# Changing a nanobody against Halolactibacillus glutaredoxin

The target is glutaredoxin from Halolactibacillus: MMRRGSELVLYTRPLCGDCQQAKAYLNDLNIAYKQKNVEDHQQVEAELVTITGSKIVPAFVFYKKGLFGNSKVTKTFIGFHTNKKVIDARLSDLKNN

The starting binder is a nanobody, numbered sequentially along its chain: QVQLVESGGGLVQAGGSLRLSCTASGRISDIDAMAWFRQAPGKEREFLATVRWSSGSTYYMDSVKGRFTISRDKGKNTVYLQMDSLKPEDTAVYYCTAIKLSRGFKFYWGQGTQVTVSS

Computed backbone of the complex, before any changes:
Amino acid sequence: MMRRGSELVLYTRPLCGDCQQAKAYLNDLNIAYKQKNVEDHQQVEAELVTITGSKIVPAFVFYKKGLFGNSKVTKTFIGFHTNKKVIDARLSDLKNN
Amino acid sequence: QVQLVESGGGLVQAGGSLRLSCTASGRISDIDAMAWFRQAPGKEREFLATVRWSSGSTYYMDSVKGRFTISRDKGKNTVYLQMDSLKPEDTAVYYCTAIKLSRGFKFYWGQGTQVTVSS
């Protein structure tokens, strides 16, 4: 379980093997996250591109909710396999409030 | 809290060009990007292109890449869509949107401008 106010959104596409591995990894760690499939709605792809500058998935987007419902993106990683070590480290840090 | 006004739509023959404009007003200091979507009759709204507000970096969907150019003028709070080599399939209502990330993922929409491309 991550620090209070910290949230994770995972952007995915259908038929994306790295996306499936990312989901399995998060589920095995019992990490709460929101999944957004960019093919569900064109607005989701616009959202991904605005945040990360690319359409590449899986994209891990960490954010923190503040007072009054404000939220801020704190870190992004594009790709799971290529970023696993740094994702591991960040999740470990967020788990230990 | 953001108002968007599109202009520049109209009737044009296939192969022709149009330039759409969209001006933002209201609480606009924290806009992260502006974008263009379109909706043809009987179809879902389609994302076309976006521009990051601070950097000017652009992104295009494959369906319009090479034919459409998005740009912005920060001083006028205006985004443009230059549409070249227009086809009848580009006939749609074109919507401007402003995107804010500071309060979740919030999209603000204009009322749209009609573009009709005749064969």
């Amino acid at each position: 379980m991550m620090r209070r106010g910290s949230e994770l959104v995972l952007y995915t596409r259908p038929l994306c093997g790295d996306c499936q591995q990312a989901k399995a990894y998060l589920n095995d760690l019992n990490i709460a996250y929101k999944q957004k499939n960019v093919e569900d709605h064109q607005q989701v792809e616009a959202e991904l591109v605005t945040i990360t500058g690319s359409k590449i998935v899986p994209a891990f987007v960490f954010y923190k909710k503040g007072l009054f419902g404000n939220s801020k993106v704190t870190k992004t990683f594009i790709g799971f396999h290529t970023n696993k070590k740094v994702i591991d480290a960040r999740l470990s840090d967020l788990k230990n409030n | 809290q953001v108002q968007l006004v599109e202009s520049g739509g109209g009737l044009v023959q296939a192969g022709g060009s149009l330039r759409l404009s969209c001006t933002a007003s209201g609480r606009i200091s924290d806009i992260d990007a502006m974008a263009w979507f379109r909706q043809a009759p009987g179809k879902e709204r389609e994302f076309l292109a976006t521009v990051r507000w601070s950097s000017g970096s652009t992104y295009y969907m494959d369906s319009v890449k090479g034919r459409f150019t998005i740009s912005r003028d920060k001083g006028k709070n205006t985004v443009y869509l230059q549409m070249d080599s227009l086809k009848p399939e580009d006939t749609a209502v074109y919507y401007c949107t402003a995107i804010k990330l500071s309060r979740g993922f919030k999209f603000y929409w204009g009322q749209g401008t009609q573009v009709t491309v005749s064969s």

Every structure and every effect on binding described here comes from computation, and none is measured in an experiment.

## Step 1: R103P

R103P, in the binder's CDR3 loop, leaves predicted affinity about level. The arginine hydrogen-bonds to target N70, whereas proline rests against target Y63 and S71 and makes a backbone hydrogen bond to target K36. Binder Y59 also picks up target S54. The gains and the loss appear to cancel, and the starting design remains the template, the design on which the next change is made.

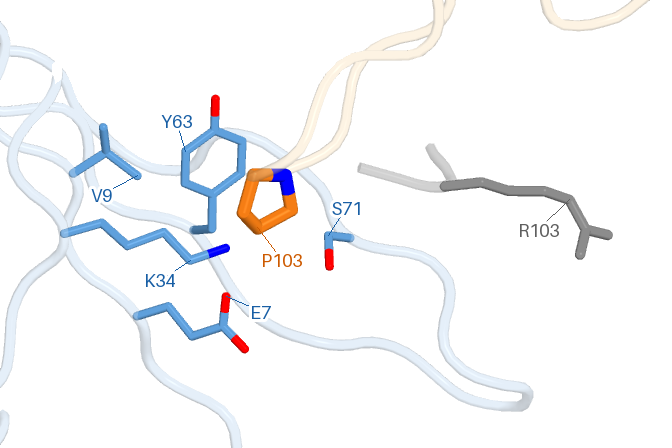
R103P, with the old binder laid onto the new pose, shows the old side chain in gray, the new one in orange and target E7, V9, K34, Y63 and S71 in blue. Throughout, dashed lines are the polar contacts of just the one model drawn; only those that persist from model to model count as bonds in the text.

## Step 2: R103H

With R103H, predicted affinity hardly moves. Histidine gives up the hydrogen bond to target N70 and only grazes N70 and S71. The salt bridge between binder D62 and target K55 disappears too, which suggests that neither link matters much in this pose. The change is not kept.

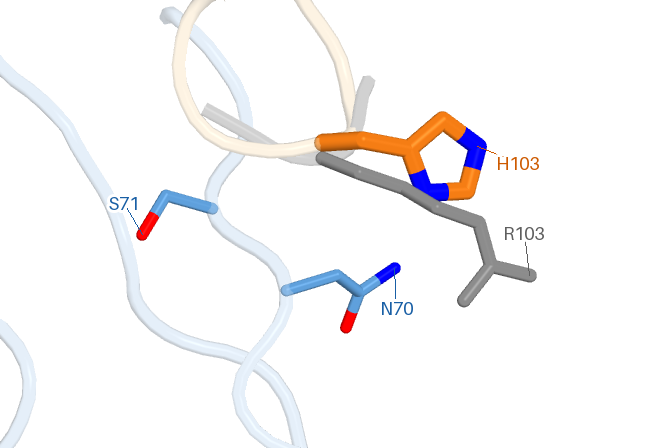
R103H beside target N70 and S71.

## Step 3: R103S

Predicted affinity holds steady with R103S as well. The short serine loses the bond to target N70 and just brushes target S71. Since very different side chains fare alike here, position 103 seems to contribute little in the present template, which keeps its arginine.

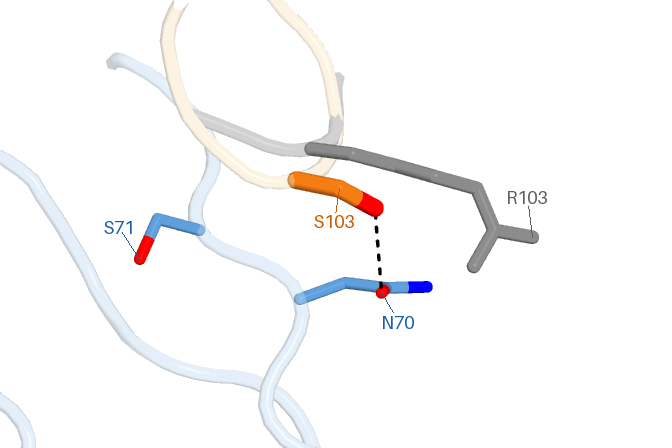
R103S, drawn with target N70 and S71.

## Step 4: F105Y

F105Y, also in CDR3, makes predicted affinity fall sharply. Phenylalanine lies against E47 and I51 on a target helix, but the tyrosine variant cannot be placed reliably on the target. Tyrosine adds only a hydroxyl at the tip of the ring, so there may be no room for a longer side chain, though no new contacts are available to confirm this. F105 stays.

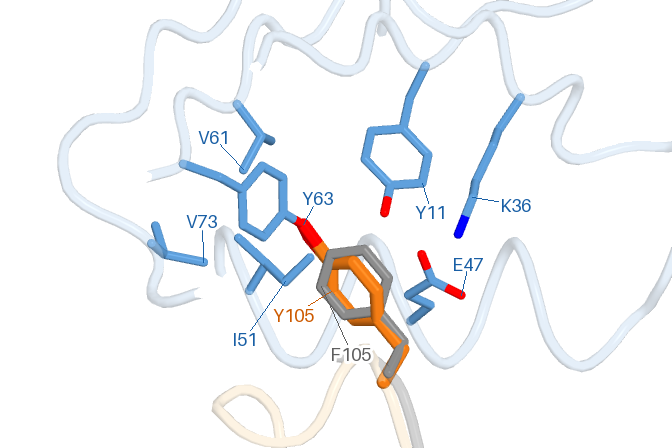
F105Y among target residues including K36, E47, I51 and Y63.

## Step 5: S102R

The CDR3 change S102R has little effect on predicted affinity. Serine and arginine make the same backbone-to-backbone hydrogen bond with target S71. That bond needs no side-chain atoms, which probably explains why this pose tolerates the swap. The template is unchanged.

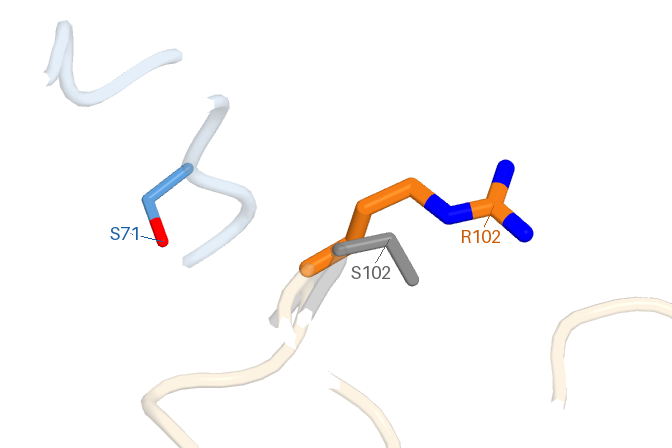
S102R next to target S71.

## Step 6: F107N

Predicted affinity falls steeply with F107N. In the template, this CDR3 ring covers Q43, A46 and E47 on the target helix, while the asparagine variant has no dependable modelled pose. A small polar amide is probably a poor substitute for a broad ring lying over the alanine methyl and the carbon stems of its neighbours. The change is dropped.

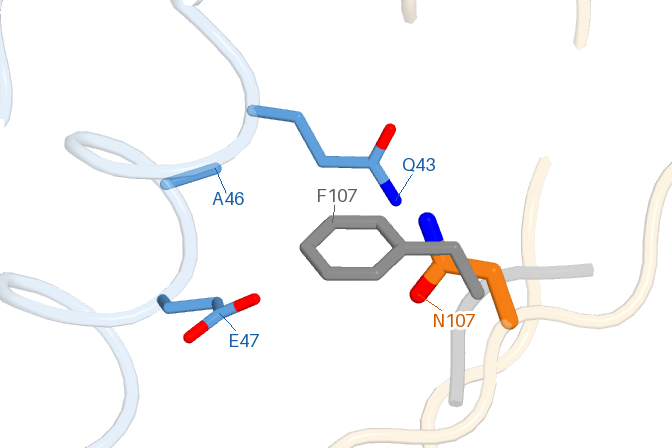
F107N with target Q43, A46 and E47.

## Step 7: F107K

Under F107K, predicted affinity also falls. The variant's position on the target is uncertain, so nothing shows lysine pairing with target E47 or replacing the ring's contact with Q43 and A46. Taken with the asparagine result, this points to a need for nonpolar surface here, and the template retains F107.

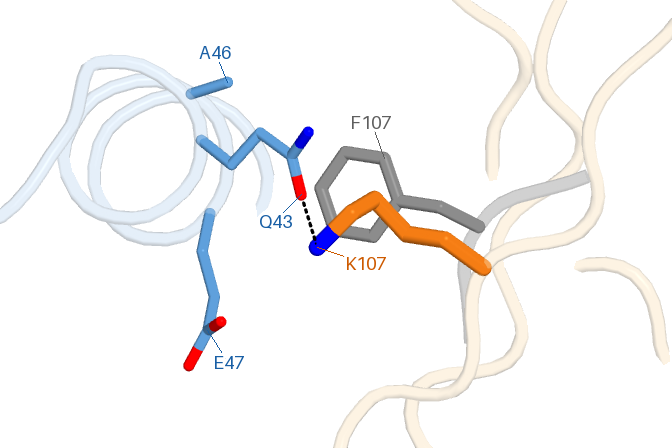
F107K facing target Q43, A46 and E47.

## Step 8: Y59L

Y59L, in CDR2, leaves predicted affinity about where it is. Leucine preserves the tyrosine's contacts with target V49 and K55 and adds S54. Nearby, binder T50 meets target V49 and binder M61 meets target K55. The aromatic ring looks dispensable, but the extra contacts bring no clear benefit, so Y59 remains.

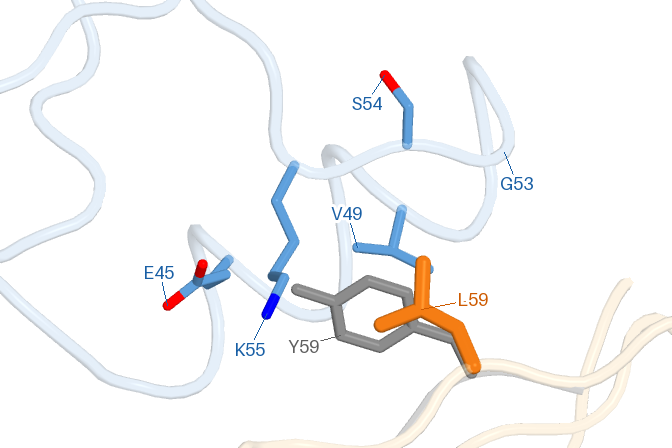
Y59L near target E45, V49, G53, S54 and K55.

## Step 9: R52Y

No clear shift in predicted affinity follows the CDR2 change R52Y. Arginine hydrogen-bonds to the backbone of target T50, and tyrosine bonds to that of target V49 instead. Both lean on target T50. One long hydrogen-bond donor apparently stands in for another, and the template keeps R52.

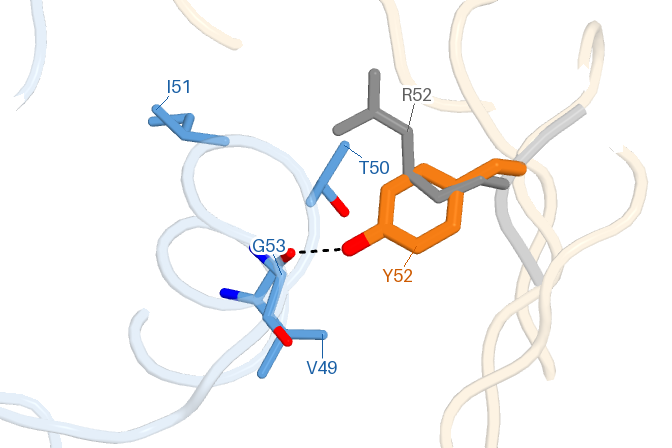
R52Y alongside target V49, T50, I51 and G53.

## Step 10: G104D

Predicted affinity rises with G104D in CDR3. Glycine only skims target S71, whereas aspartate forms a salt bridge with K34 on a target strand. Elsewhere, binder T50 now touches and hydrogen-bonds to target T50, and binder Y59 trades target K55 for G53. The new charge pair is the likely cause, perhaps helped by this adjustment of the pose. The G104D design becomes the template.

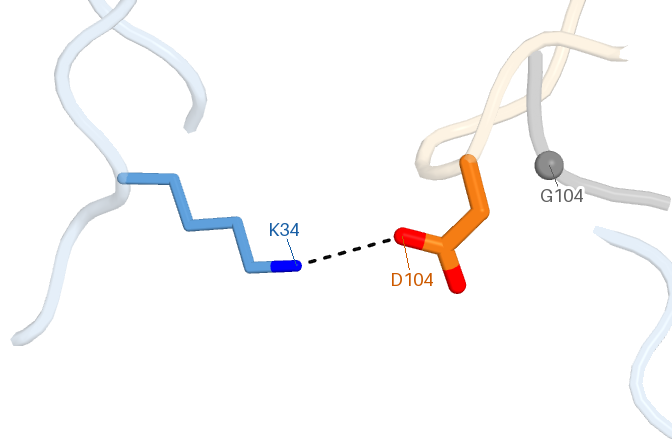
G104D and target K34, with the old binder laid onto the new pose.

## Step 11: S102I

With S102I, predicted affinity falls. In the new template, S102 makes a backbone hydrogen bond to target Y63. Isoleucine loses it and has only faint contact with target Y63, N70 and S71, while binder R103 comes away from target K34. The bulkier residue may disturb the way the loop now sits. S102 is retained.

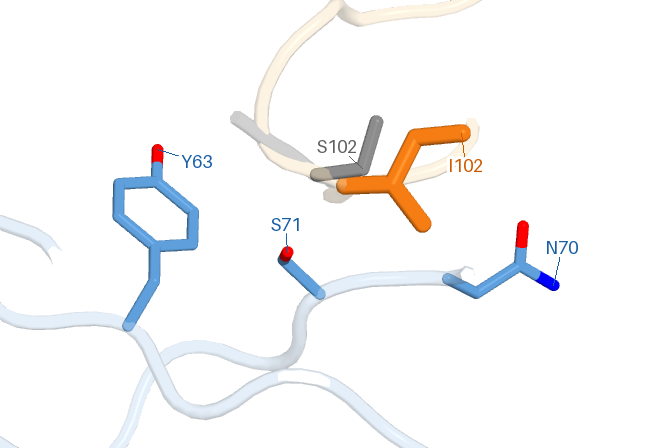
S102I beside target Y63, N70 and S71.

## Step 12: R103P

R103P is tried on the template carrying D104, and predicted affinity rises. Here the arginine lies against target E7, K34 and Y63 and forms a salt bridge with E7, but it also holds its positive charge close to that of K34. Proline keeps the contact with E7 and Y63 and the backbone hydrogen bond to target K36. Binder Y59 and M61 reach target K55 and binder L101 reaches target V73, while binder F105 leaves target I51.

Removing the repulsion and stiffening the loop plausibly outweigh the lost salt bridge. The same change is neutral in step 1, so its value depends on G104D. The template is now R103P/G104D.

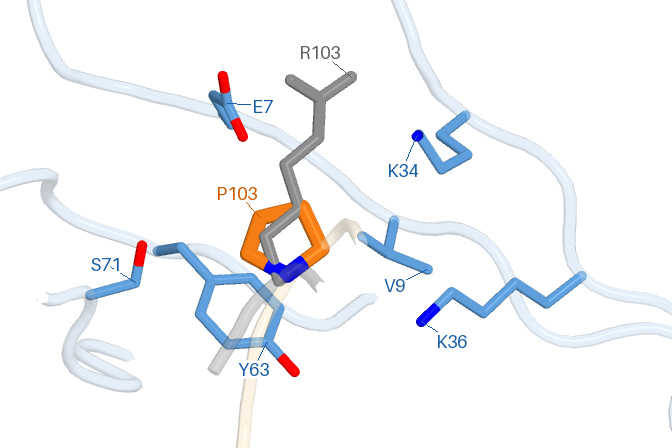
R103P among target E7, V9, K34, K36, Y63 and S71.

## Step 13: L101H

A large fall in predicted affinity follows L101H in CDR3. Leucine nestles against target T50, I51 and V73. Histidine still touches T50 and I51 and hydrogen-bonds to the threonine, but loses V73. Among other shifts, binder A33 meets target T50, and the hydrogen bond between binder T50 and target T50 breaks. This largely nonpolar patch seems to prefer a hydrocarbon side chain to a polar ring, so L101 stays.

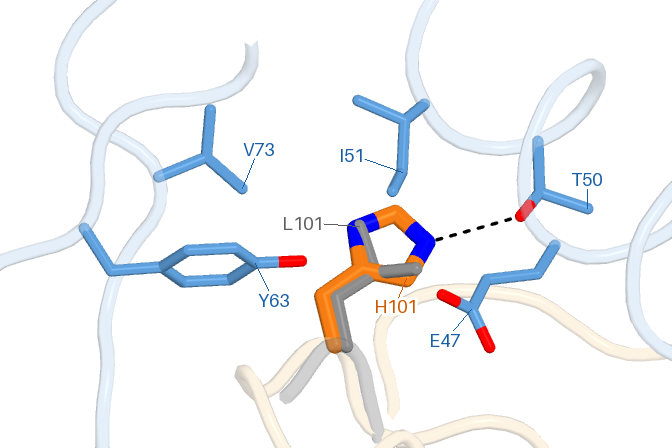
L101H with target E47, T50, I51, Y63 and V73.

## Step 14: P103H

P103H causes predicted affinity to fall far below the template's. Histidine maintains contact with target E7 and Y63 and hydrogen-bonds to E7, but the backbone bond to target K36 is gone. Binder Y59 and M61 lose target K55 and binder L101 loses target V73, although binder F105 regains target I51. Proline's worth probably lies in the backbone shape it supports, and it is kept.

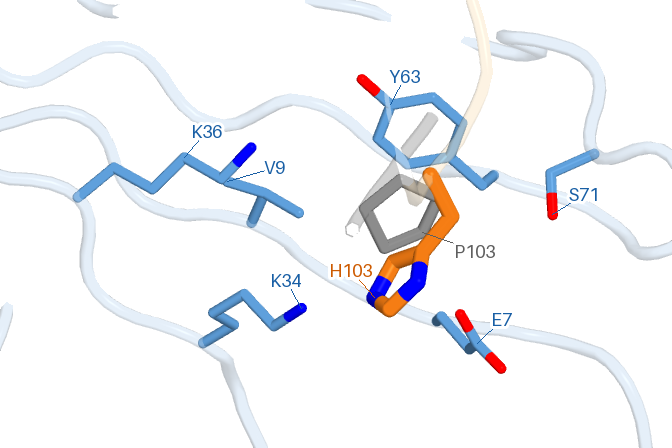
P103H near target residues including E7, K34, K36 and Y63.

## Step 15: S102K

Predicted affinity falls heavily with S102K. The serine's backbone hydrogen bond goes to target K36 in this template, and the lysine variant yields no trustworthy pose. Added bulk, or positive charge near the target's lysines, could be responsible. Arginine is tolerated in step 5, so any such restriction would belong to the loop as it now sits. The change is discarded.

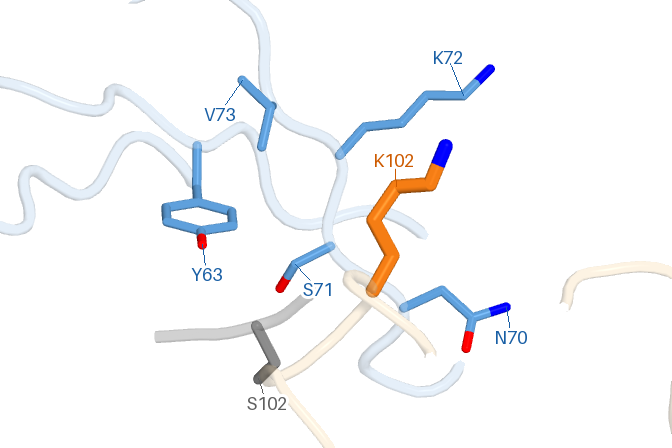
S102K, with the variant laid onto the earlier design's pose, beside target Y63, N70, S71, K72 and V73.

## Step 16: I99L

For I99L, in CDR3, predicted affinity falls by a wide margin. Isoleucine scarcely reaches target T50, while leucine presses against it. Binder S102 gains a hydrogen bond to target S71 and binder F105 meets target I51, but binder Y59 and M61 lose target K55 and binder L101 loses target V73. These mixed contacts do not explain so large a fall, though the different branching may displace the loop. I99 remains.

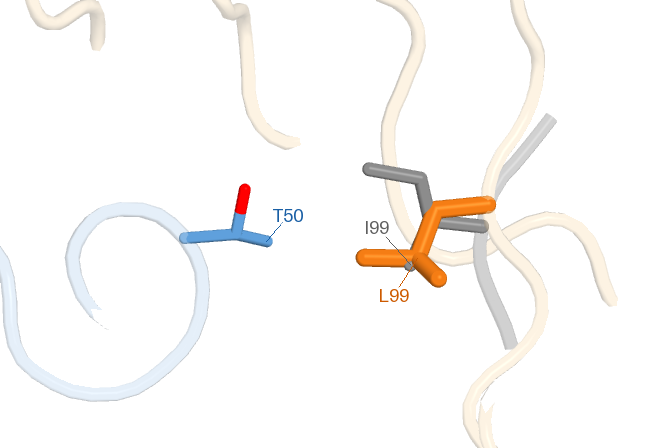
I99L next to target T50.

## Step 17: Y59A

Y59A leaves predicted affinity essentially unchanged. Tyrosine spans target V49, G53 and K55, whereas alanine makes only glancing contact with V49 and G53. Binder T50 picks up target V49, which may partly compensate. As with leucine, the ring appears to add little, and the template stays as it is.

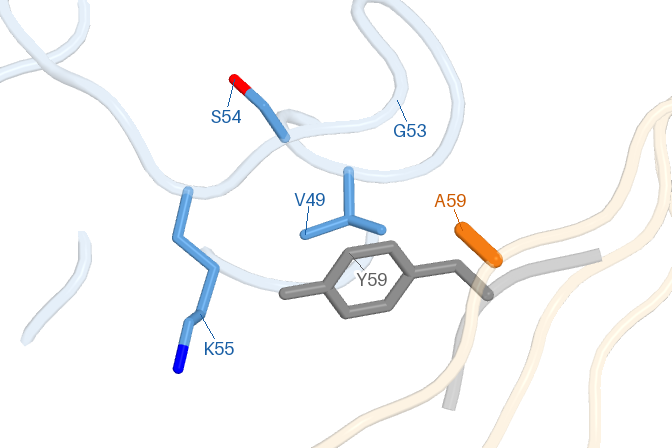
Y59A with target V49, G53, S54 and K55.

## Step 18: D104T

With D104T comes a steep fall in predicted affinity. The salt bridge to target K34 vanishes, and threonine finds no lasting partner. Binder T50 loses its hydrogen bond to target T50 and binder Y59 leaves target G53, undoing contacts that arrive with aspartate in step 10. Both glycine and threonine fare worse than aspartate, which supports a role for the negative charge. D104 is kept.

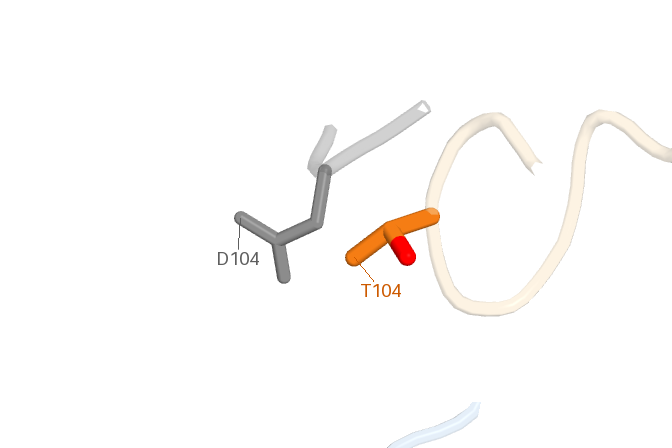
D104T, with the old binder laid onto the new pose and no target residue near enough to draw.

## Step 19: F105T

F105T makes predicted affinity rise. In this template the phenylalanine sits among target K36, Q43, V44 and E47, mostly polar neighbours. Threonine touches only E47, but forms a hydrogen bond to it. Binder M61 loses target K55 and binder L101 loses target V73, so neither contact seems essential. Tyrosine also offers a hydroxyl yet fares badly on the starting template, which suggests that a short side chain places the donor better. The change is carried forward.

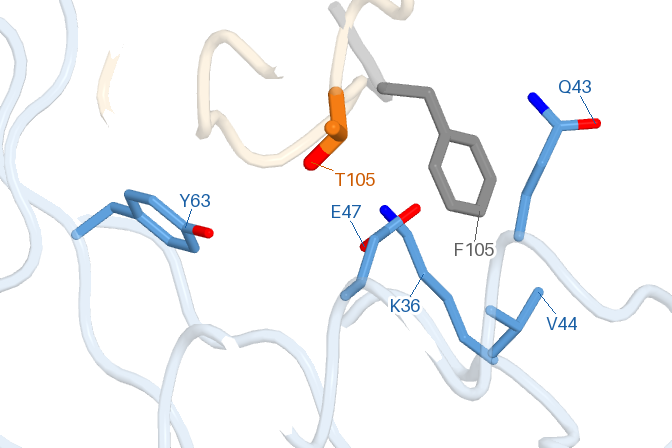
F105T among target K36, Q43, V44, E47 and Y63.

## The final design: R103P/G104D/F105T

The best design combines these neighbouring CDR3 changes. Its predicted affinity is far above that of the start, and its interface is modelled with confidence.

Its sequence is: QVQLVESGGGLVQAGGSLRLSCTASGRISDIDAMAWFRQAPGKEREFLATVRWSSGSTYYMDSVKGRFTISRDKGKNTVYLQMDSLKPEDTAVYYCTAIKLSPDTKFYWGQGTQVTVSS

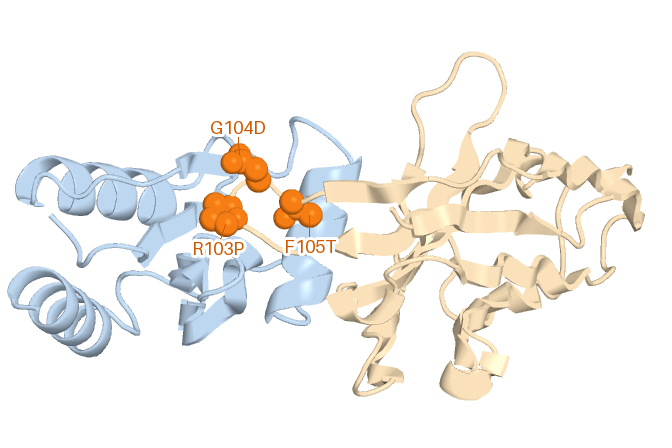
The whole final complex, with the target in pale blue, the binder in pale orange and the side chains of R103P/G104D/F105T as orange spheres.

## What this target wants from a binder

Along the target helix from Q42 to I51, the predictions favor nonpolar cover. Binder F107 lies over target Q43, A46 and E47, and binder L101 meets target I51. Binder framework residues F37, F47 and W109 also touch this helix, though their importance is untested. At binder position 105, the preferred residue is a small threonine that hydrogen-bonds to target E47.

On the target's strands, the predictions favor an acidic residue at binder position 104, paired with target K34. With that in place, binder P103 contacts target E7 and Y63 and makes backbone hydrogen bonds to K34 and K36, and a small serine suits binder position 102. The binder's CDR2 is more permissive, accepting tyrosine at 52 and leucine or alanine at 59 without clear gain or loss.

The changes to avoid in the binder, according to the predictions, are polar or charged replacements for L101 and F107, tyrosine at 105, and even the conservative swap of I99 for leucine. Once D104 is present, the predictions also argue against removing its charge, enlarging residue 102, or replacing P103 with arginine or histidine.